The target is an mRNA interferase from Actinomycetota: MRRGEIWTVDLNPVRGSEADKRERPAVIVSGDGRNKASERTGRGVLTVVPLTSDVTRVLDFQVLVAATPRNGLAVDSKARAEQIRAVDVGRLGRRLGTLTPQEAAALDEALLVHLALV

Our starting binder is a nanobody, numbered sequentially along its chain: QVQLVESGGALVQPGGSLRLSCAASGFTSNNAIMSWYRQAPGKEREWVAAIVLRSGLTSYEDSVKGRFTISRDDARNTVYLQMNSLKPEDTAVYYCARQDSYDDVLSDYWGQGTQVTVSS

This is the structural model for those sequences.
Amino acid sequence: MRRGEIWTVDLNPVRGSEADKRERPAVIVSGDGRNKASERTGRGVLTVVPLTSDVTRVLDFQVLVAATPRNGLAVDSKARAEQIRAVDVGRLGRRLGTLTPQEAAALDEALLVHLALV
Amino acid sequence: QVQLVESGGALVQPGGSLRLSCAASGFTSNNAIMSWYRQAPGKEREWVAAIVLRSGLTSYEDSVKGRFTISRDDARNTVYLQMNSLKPEDTAVYYCARQDSYDDVLSDYWGQGTQVTVSS
């Protein structure tokens, strides 16, 4: 698990019979020291930014991410920095891919904008 | 109802060619990535190639780039892997995989695999 990777995340409280509800794409944005420790122990909290296929309007604190084989997205999506959230490591499913360096840099800027750090 | 069926695996000599097919049925959209994976005996399953169905964008693992081509026939809901200049290290069970996206929820599907053997 590394910063900038796209993983499936279980964001629903419902589990079991509805596997589709547990497979939402999100970008890991927590630091790699934290990510690797949580992955190794199976315990801890990571920080993610959810992706959505609703790309009709992309705001200054959001980033368009085109679907590519590299990032593992089936449809063009946007990263919603305003939806940044903590998740237990047990909510992560599988790795879909990774952002390009350009997309990762754009997400960094979107996070700064959202958090009023610039 | 949804189904992926691979075909085309065979025994071939080094330098030969094969075309694998993955027929998809029961799927209602092209909001999907289709991929080929392979697994040699005693090794982990490895990614080989992928195509984003909406855009047609493709990607290849470095060792097959220039030799393998992934393509699709939209009318038949079939994805192909054209394998040229085959080497003994290409020997593996080849799996077709499909990742669908619906309302930002992903679903994964796998075929049963088809055996490719490259041997003198």

Nothing here is measured: every structure and every effect on binding is a computed prediction.

The first trial is V105L, in the binder's CDR3 loop, and the predicted verdict is a loss. Val105 rests against the target's Lys21 and Arg24. Leucine is only one carbon larger, yet the variant cannot be placed reliably on the target, so we have no new contacts to explain the result. We keep valine.

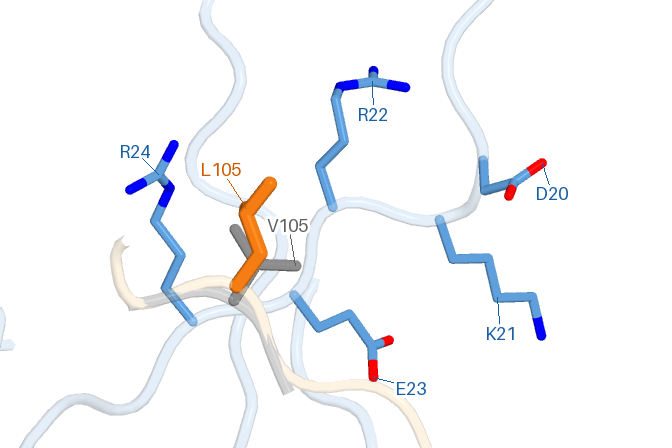
V105L is shown beside target residues Asp20 to Arg24, with the old side chain gray, the new one orange and the target blue. Each close-up shows one of several predicted models, with close polar atoms joined by dashes; only those that persist from model to model count as bonds in the text.

Adding I33L, in CDR1, should make binding tighter. Ile33 lies against the target's loop at Gly72, Leu73 and Ala74. Leu33 keeps Gly72 and Ala74, while elsewhere the backbone of binder Asp103 gains a hydrogen bond to target Arg24. Moving the side chain's branch outward may let the whole binder settle differently. This becomes the running best.

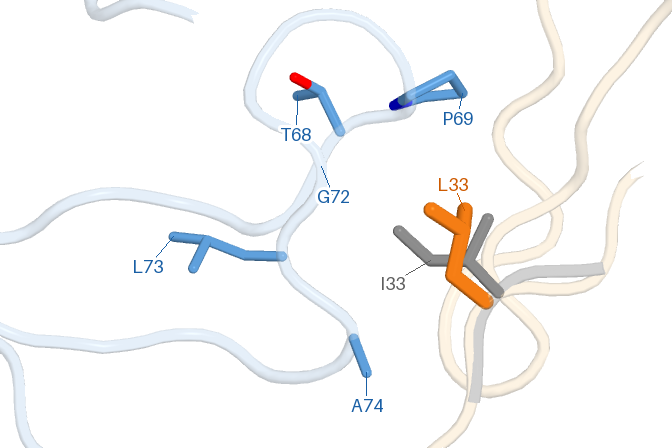
I33L is shown with target residues Pro69, Gly72, Leu73 and Ala74.

Now V105L on top of Leu33: against this target, it is predicted to be strongly unfavorable. Valine and leucine both touch the target's Arg22 and Arg24, so the contacts alone don't explain the drop.

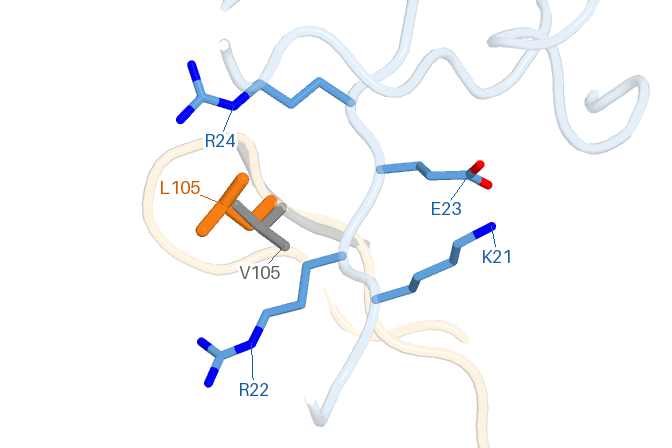
V105L appears beside target residues Lys21 to Arg24.

Think of V52H, in CDR2, as a large downgrade to predicted binding. Val52 nestles against the target's Ala67, Thr68 and Pro69. With histidine, no dependable bound arrangement emerges. A larger, more polar ring probably suits this patch less well than a compact hydrocarbon.

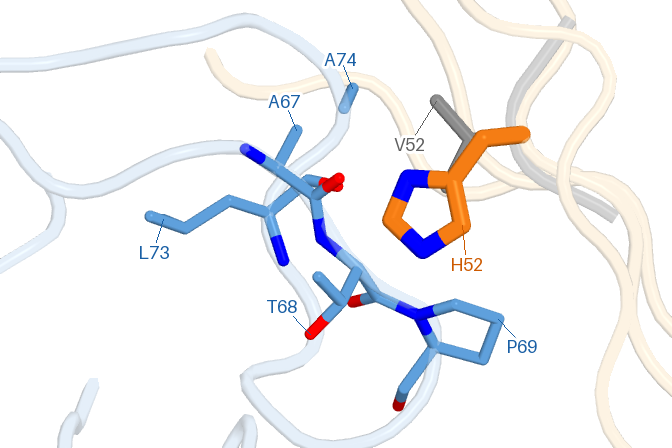
V52H is overlaid on the earlier design's pose, near target Ala67, Thr68 and Pro69.

With D104N, in CDR3, the binder's modelled hold on the target is about unchanged. Asp104 hydrogen-bonds to target Thr52 and Ser53, including the Ser53 backbone. Asn104 still leans on Thr52, bonds to the backbones of Leu51 and Ser53, and reaches Arg24 through its own backbone. One polar network seems to substitute for another, suggesting the charge is dispensable. The running best keeps aspartate.

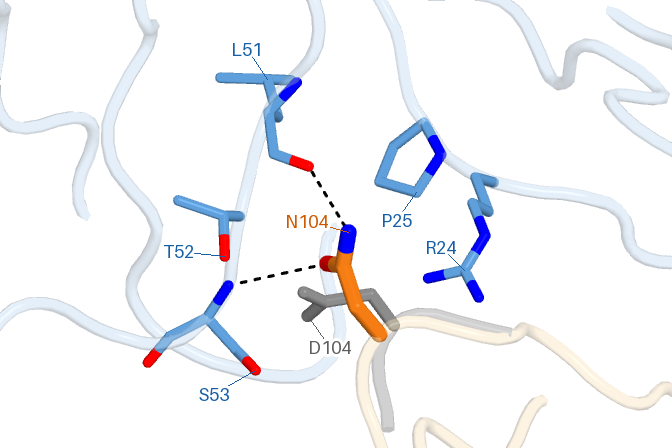
D104N is shown among target residues Arg24, Leu51, Thr52 and Ser53.

With Q99Y in place in CDR3, predicted binding falls. Gln99 hydrogen-bonds to the backbone of target Gly72. Tyrosine trades that bond for contact with target Arg94, and binder Leu33 loses touch with target Ala74. The ring's packing apparently doesn't repay those losses.

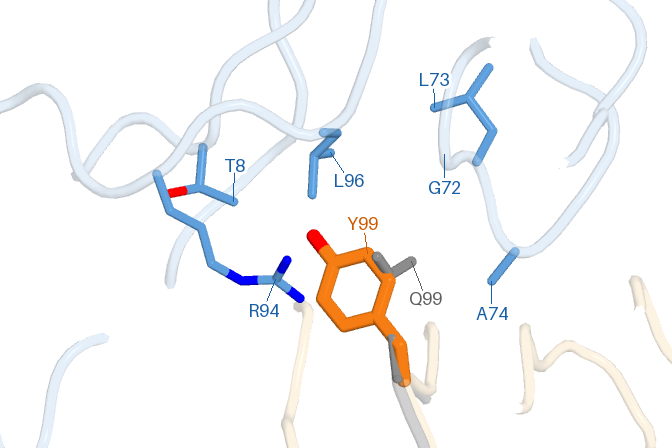
Q99Y appears with target residues Gly72, Ala74, Arg94 and Leu96.

The next trial is L33V, and the computed verdict is a heavy loss. Leu33 reaches the target's Gly72 and Ala74; with valine, the binder's placement becomes uncertain. Valine is shorter and, like the original isoleucine, branches right beside the backbone, which may be a poorer shape for this spot.

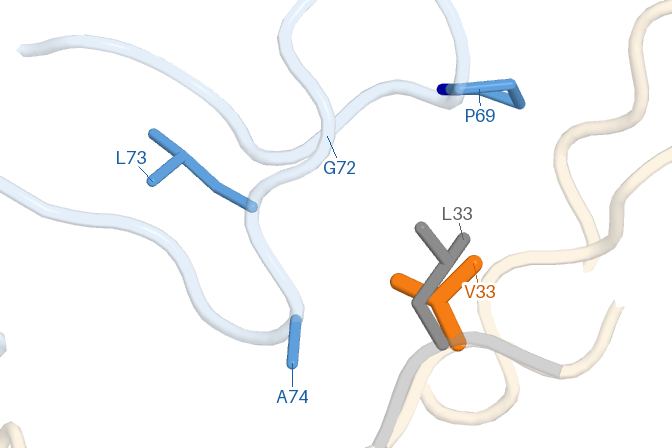
L33V is shown with target residues Pro69, Gly72, Leu73 and Ala74.

Adding V105K to the binder should make binding much weaker. Val105 sits against target Arg22 and Arg24, and the lysine variant yields no trustworthy complex. A positive charge beside arginines could be repelled, though uncharged leucine also does poorly, so length may matter too.

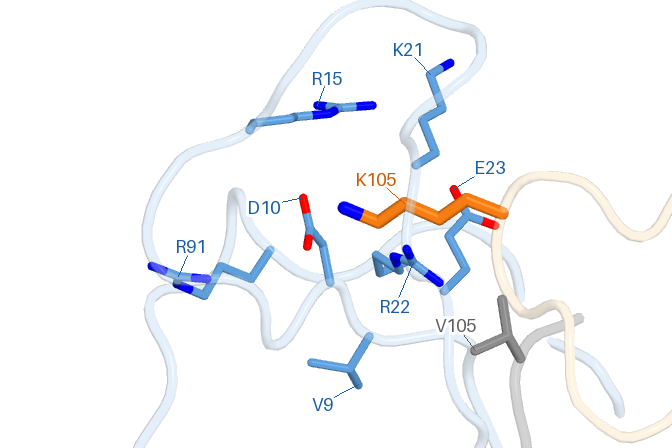
V105K is overlaid on the earlier design's pose, near target Lys21, Arg22 and Glu23.

For L57F, in CDR2, the prediction against this target is strongly unfavorable. Leu57 only grazes the target's Ala67, Thr68 and Pro69. You might expect a bigger side chain to close the gap, but the variant has no clear docking position. Perhaps the rigid ring cannot be accommodated.

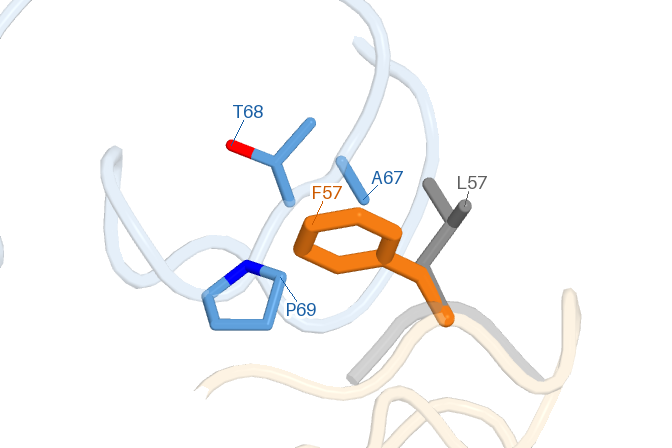
L57F is overlaid on the earlier design's pose, beside target Ala67, Thr68 and Pro69.

Think of L57I, at the same position, as an upgrade to predicted binding. Where leucine brushes the target's loop, isoleucine settles against Pro69. The two are the same size, so the benefit probably comes from shape, with the earlier branch bringing hydrocarbon up to the proline ring. Ile57 joins Leu33 in the running best.

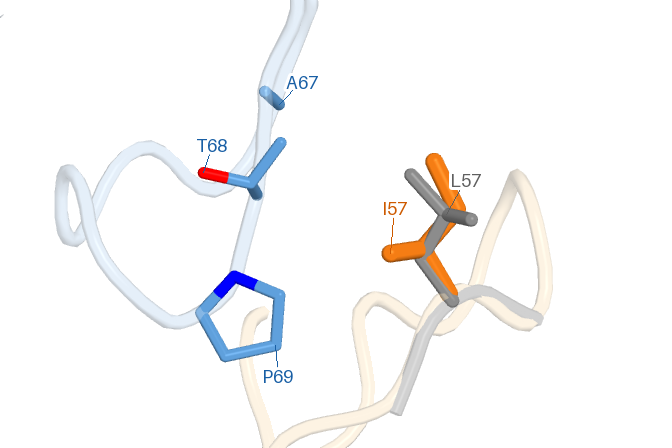
L57I is shown with target residues Ala67, Thr68 and Pro69.

With V105L on this new background, the binder's modelled hold loosens sharply. Here valine touches target Arg22, while leucine touches both Arg22 and Arg24. The contacts don't account for the loss, and they remind us that touching more of the target needn't improve a design.

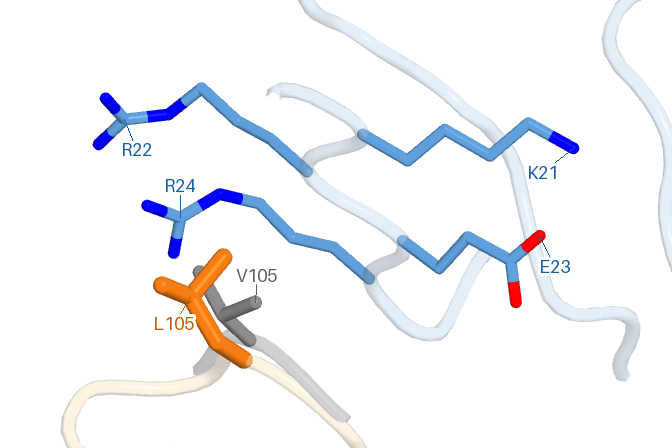
V105L appears alongside target residues Lys21 to Arg24.

With V105D in place, predicted binding falls steeply. Valine lies against target Arg22, and an aspartate could in principle pair with that arginine, but no reliable complex results. Since leucine, lysine and aspartate all do worse, valine's compact, nonpolar shape seems to matter more than charge matching.

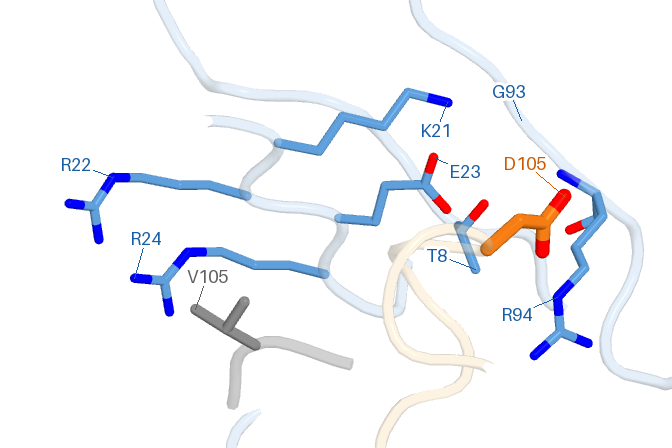
V105D is overlaid on the earlier design's pose, near target Lys21 to Arg24 and Arg94.

Next is S59Y, in CDR2, and the predicted verdict is a large loss. Ser59 sits against target Pro69. Aromatic rings often stack well on proline, but this variant cannot be positioned with any certainty. There may be room only for something small.

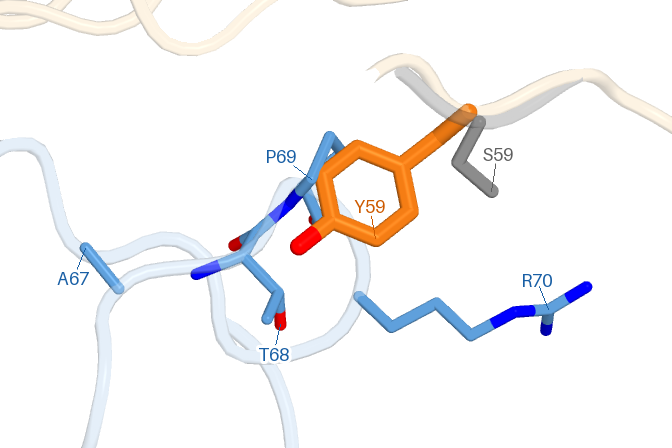
S59Y is overlaid on the earlier design's pose, beside target Ala67 to Arg70.

Adding Q99W should make binding weaker. Tryptophan spreads across the target's Gly72, Arg94 and Leu96, but glutamine's hydrogen bond to the Gly72 backbone disappears, as does the contact between binder Leu33 and target Ala74. Tyrosine brings the same losses, which suggests that bulk here both removes a useful bond and disturbs a neighbor.

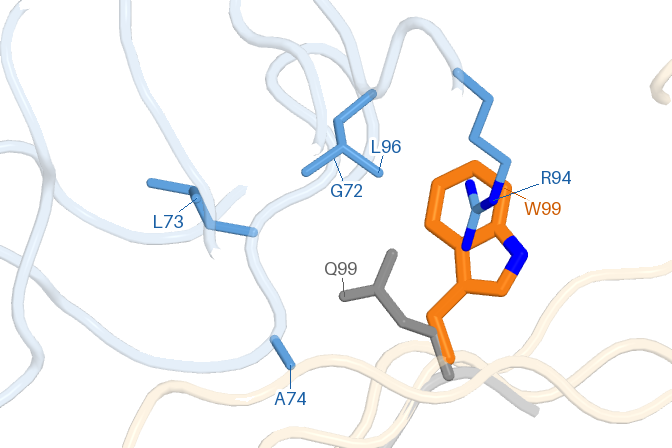
Q99W is shown with target residues Gly72, Ala74, Arg94 and Leu96.

Take L33V, now with Ile57 present: it is computed to be strongly unfavorable. In the running best, Leu33 touches target Pro69 as well as Gly72 and Ala74. Valine again leaves the binding arrangement unresolved, consistent with a need for leucine's reach.

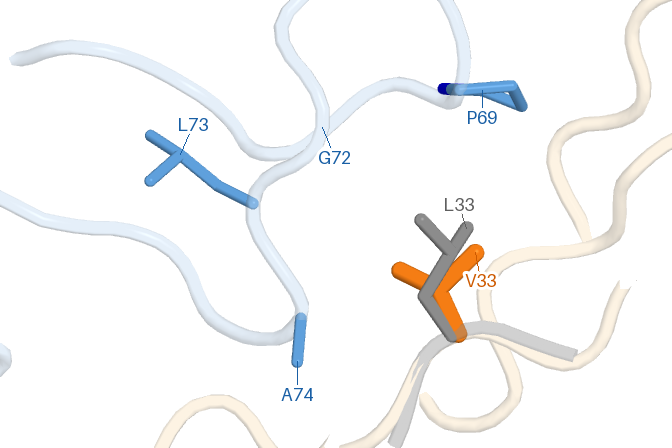
L33V is overlaid on the earlier design's pose, near target Pro69, Gly72 and Ala74.

Think of D108F, in CDR3, as a large upgrade to predicted binding. Asp108 forms a salt bridge with target Arg94. Phenylalanine gives that up and lies against Thr8, Arg94 and Leu96 instead. Threonine's methyl group, arginine's long stem and leucine all offer nonpolar surface, and covering it is plausibly worth more than a charge pair that competes with water. The swap enters the running best.

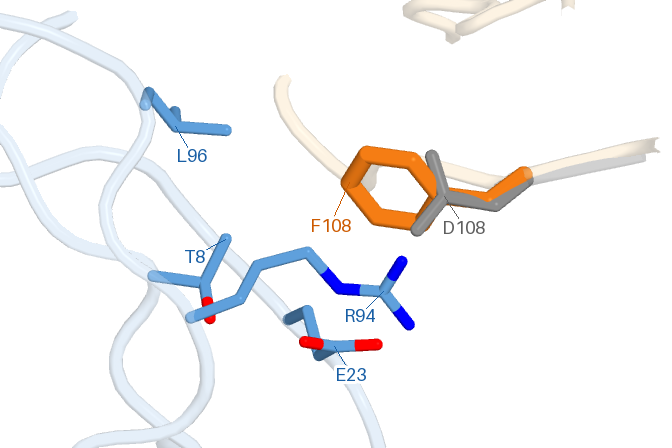
D108F is shown with target residues Thr8, Glu23, Arg94 and Leu96.

With D103N, also in CDR3, the binder's modelled hold is essentially unchanged. Both residues hydrogen-bond to target Arg24 through their own backbone, which probably explains why the side-chain swap matters so little. We keep aspartate.

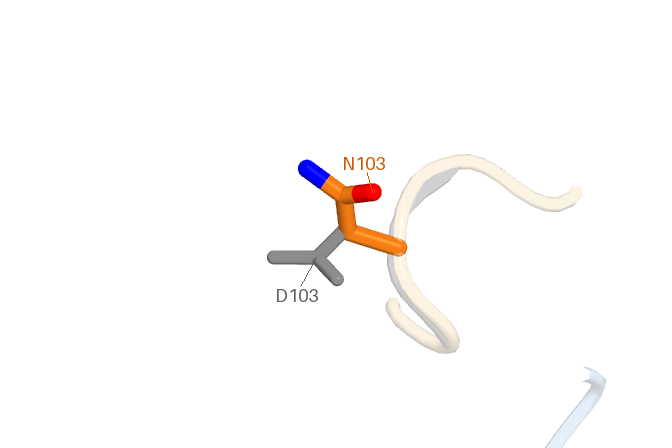
D103N is shown alone, with no target residue near enough to draw.

The best design overall carries I33L, L57I and D108F. It has a confidently modelled interface and is predicted to bind far better than the start.

Here is its sequence: QVQLVESGGALVQPGGSLRLSCAASGFTSNNALMSWYRQAPGKEREWVAAIVLRSGITSYEDSVKGRFTISRDDARNTVYLQMNSLKPEDTAVYYCARQDSYDDVLSFYWGQGTQVTVSS

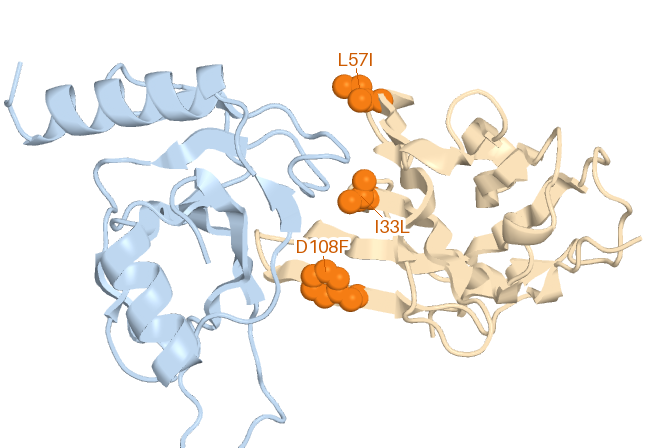
The whole final complex shows the target in pale blue, the binder in pale orange and the changed side chains as orange spheres.

So what does this target want from a binder? Around its loop from Ala67 to Ala74, the predictions favor closely fitted, modestly sized side chains: leucine at binder position 33, valine at 52, isoleucine at 57 and serine at 59, all converging on target Pro69. On the patch formed by target Thr8, Arg94 and Leu96, they favor phenylalanine at binder position 108, even at the cost of a salt bridge.

Elsewhere in CDR3, they favor glutamine at 99 for its bond to the target's Gly72 backbone, a hydrogen-bonding aspartate or asparagine at 104, and compact valine at 105. Position 103 works through its backbone and accepts aspartate or asparagine. Binder Leu106 pairs backbone to backbone with target Glu23, though no trial tests it.

The predictions argue against bulky rings at binder positions 52, 57, 59 and 99, against shortening 33, and against longer or charged residues at 105. Among the positions tried, an aromatic ring pays off only at 108; the other predicted gains come from changing a side chain's shape while keeping its size.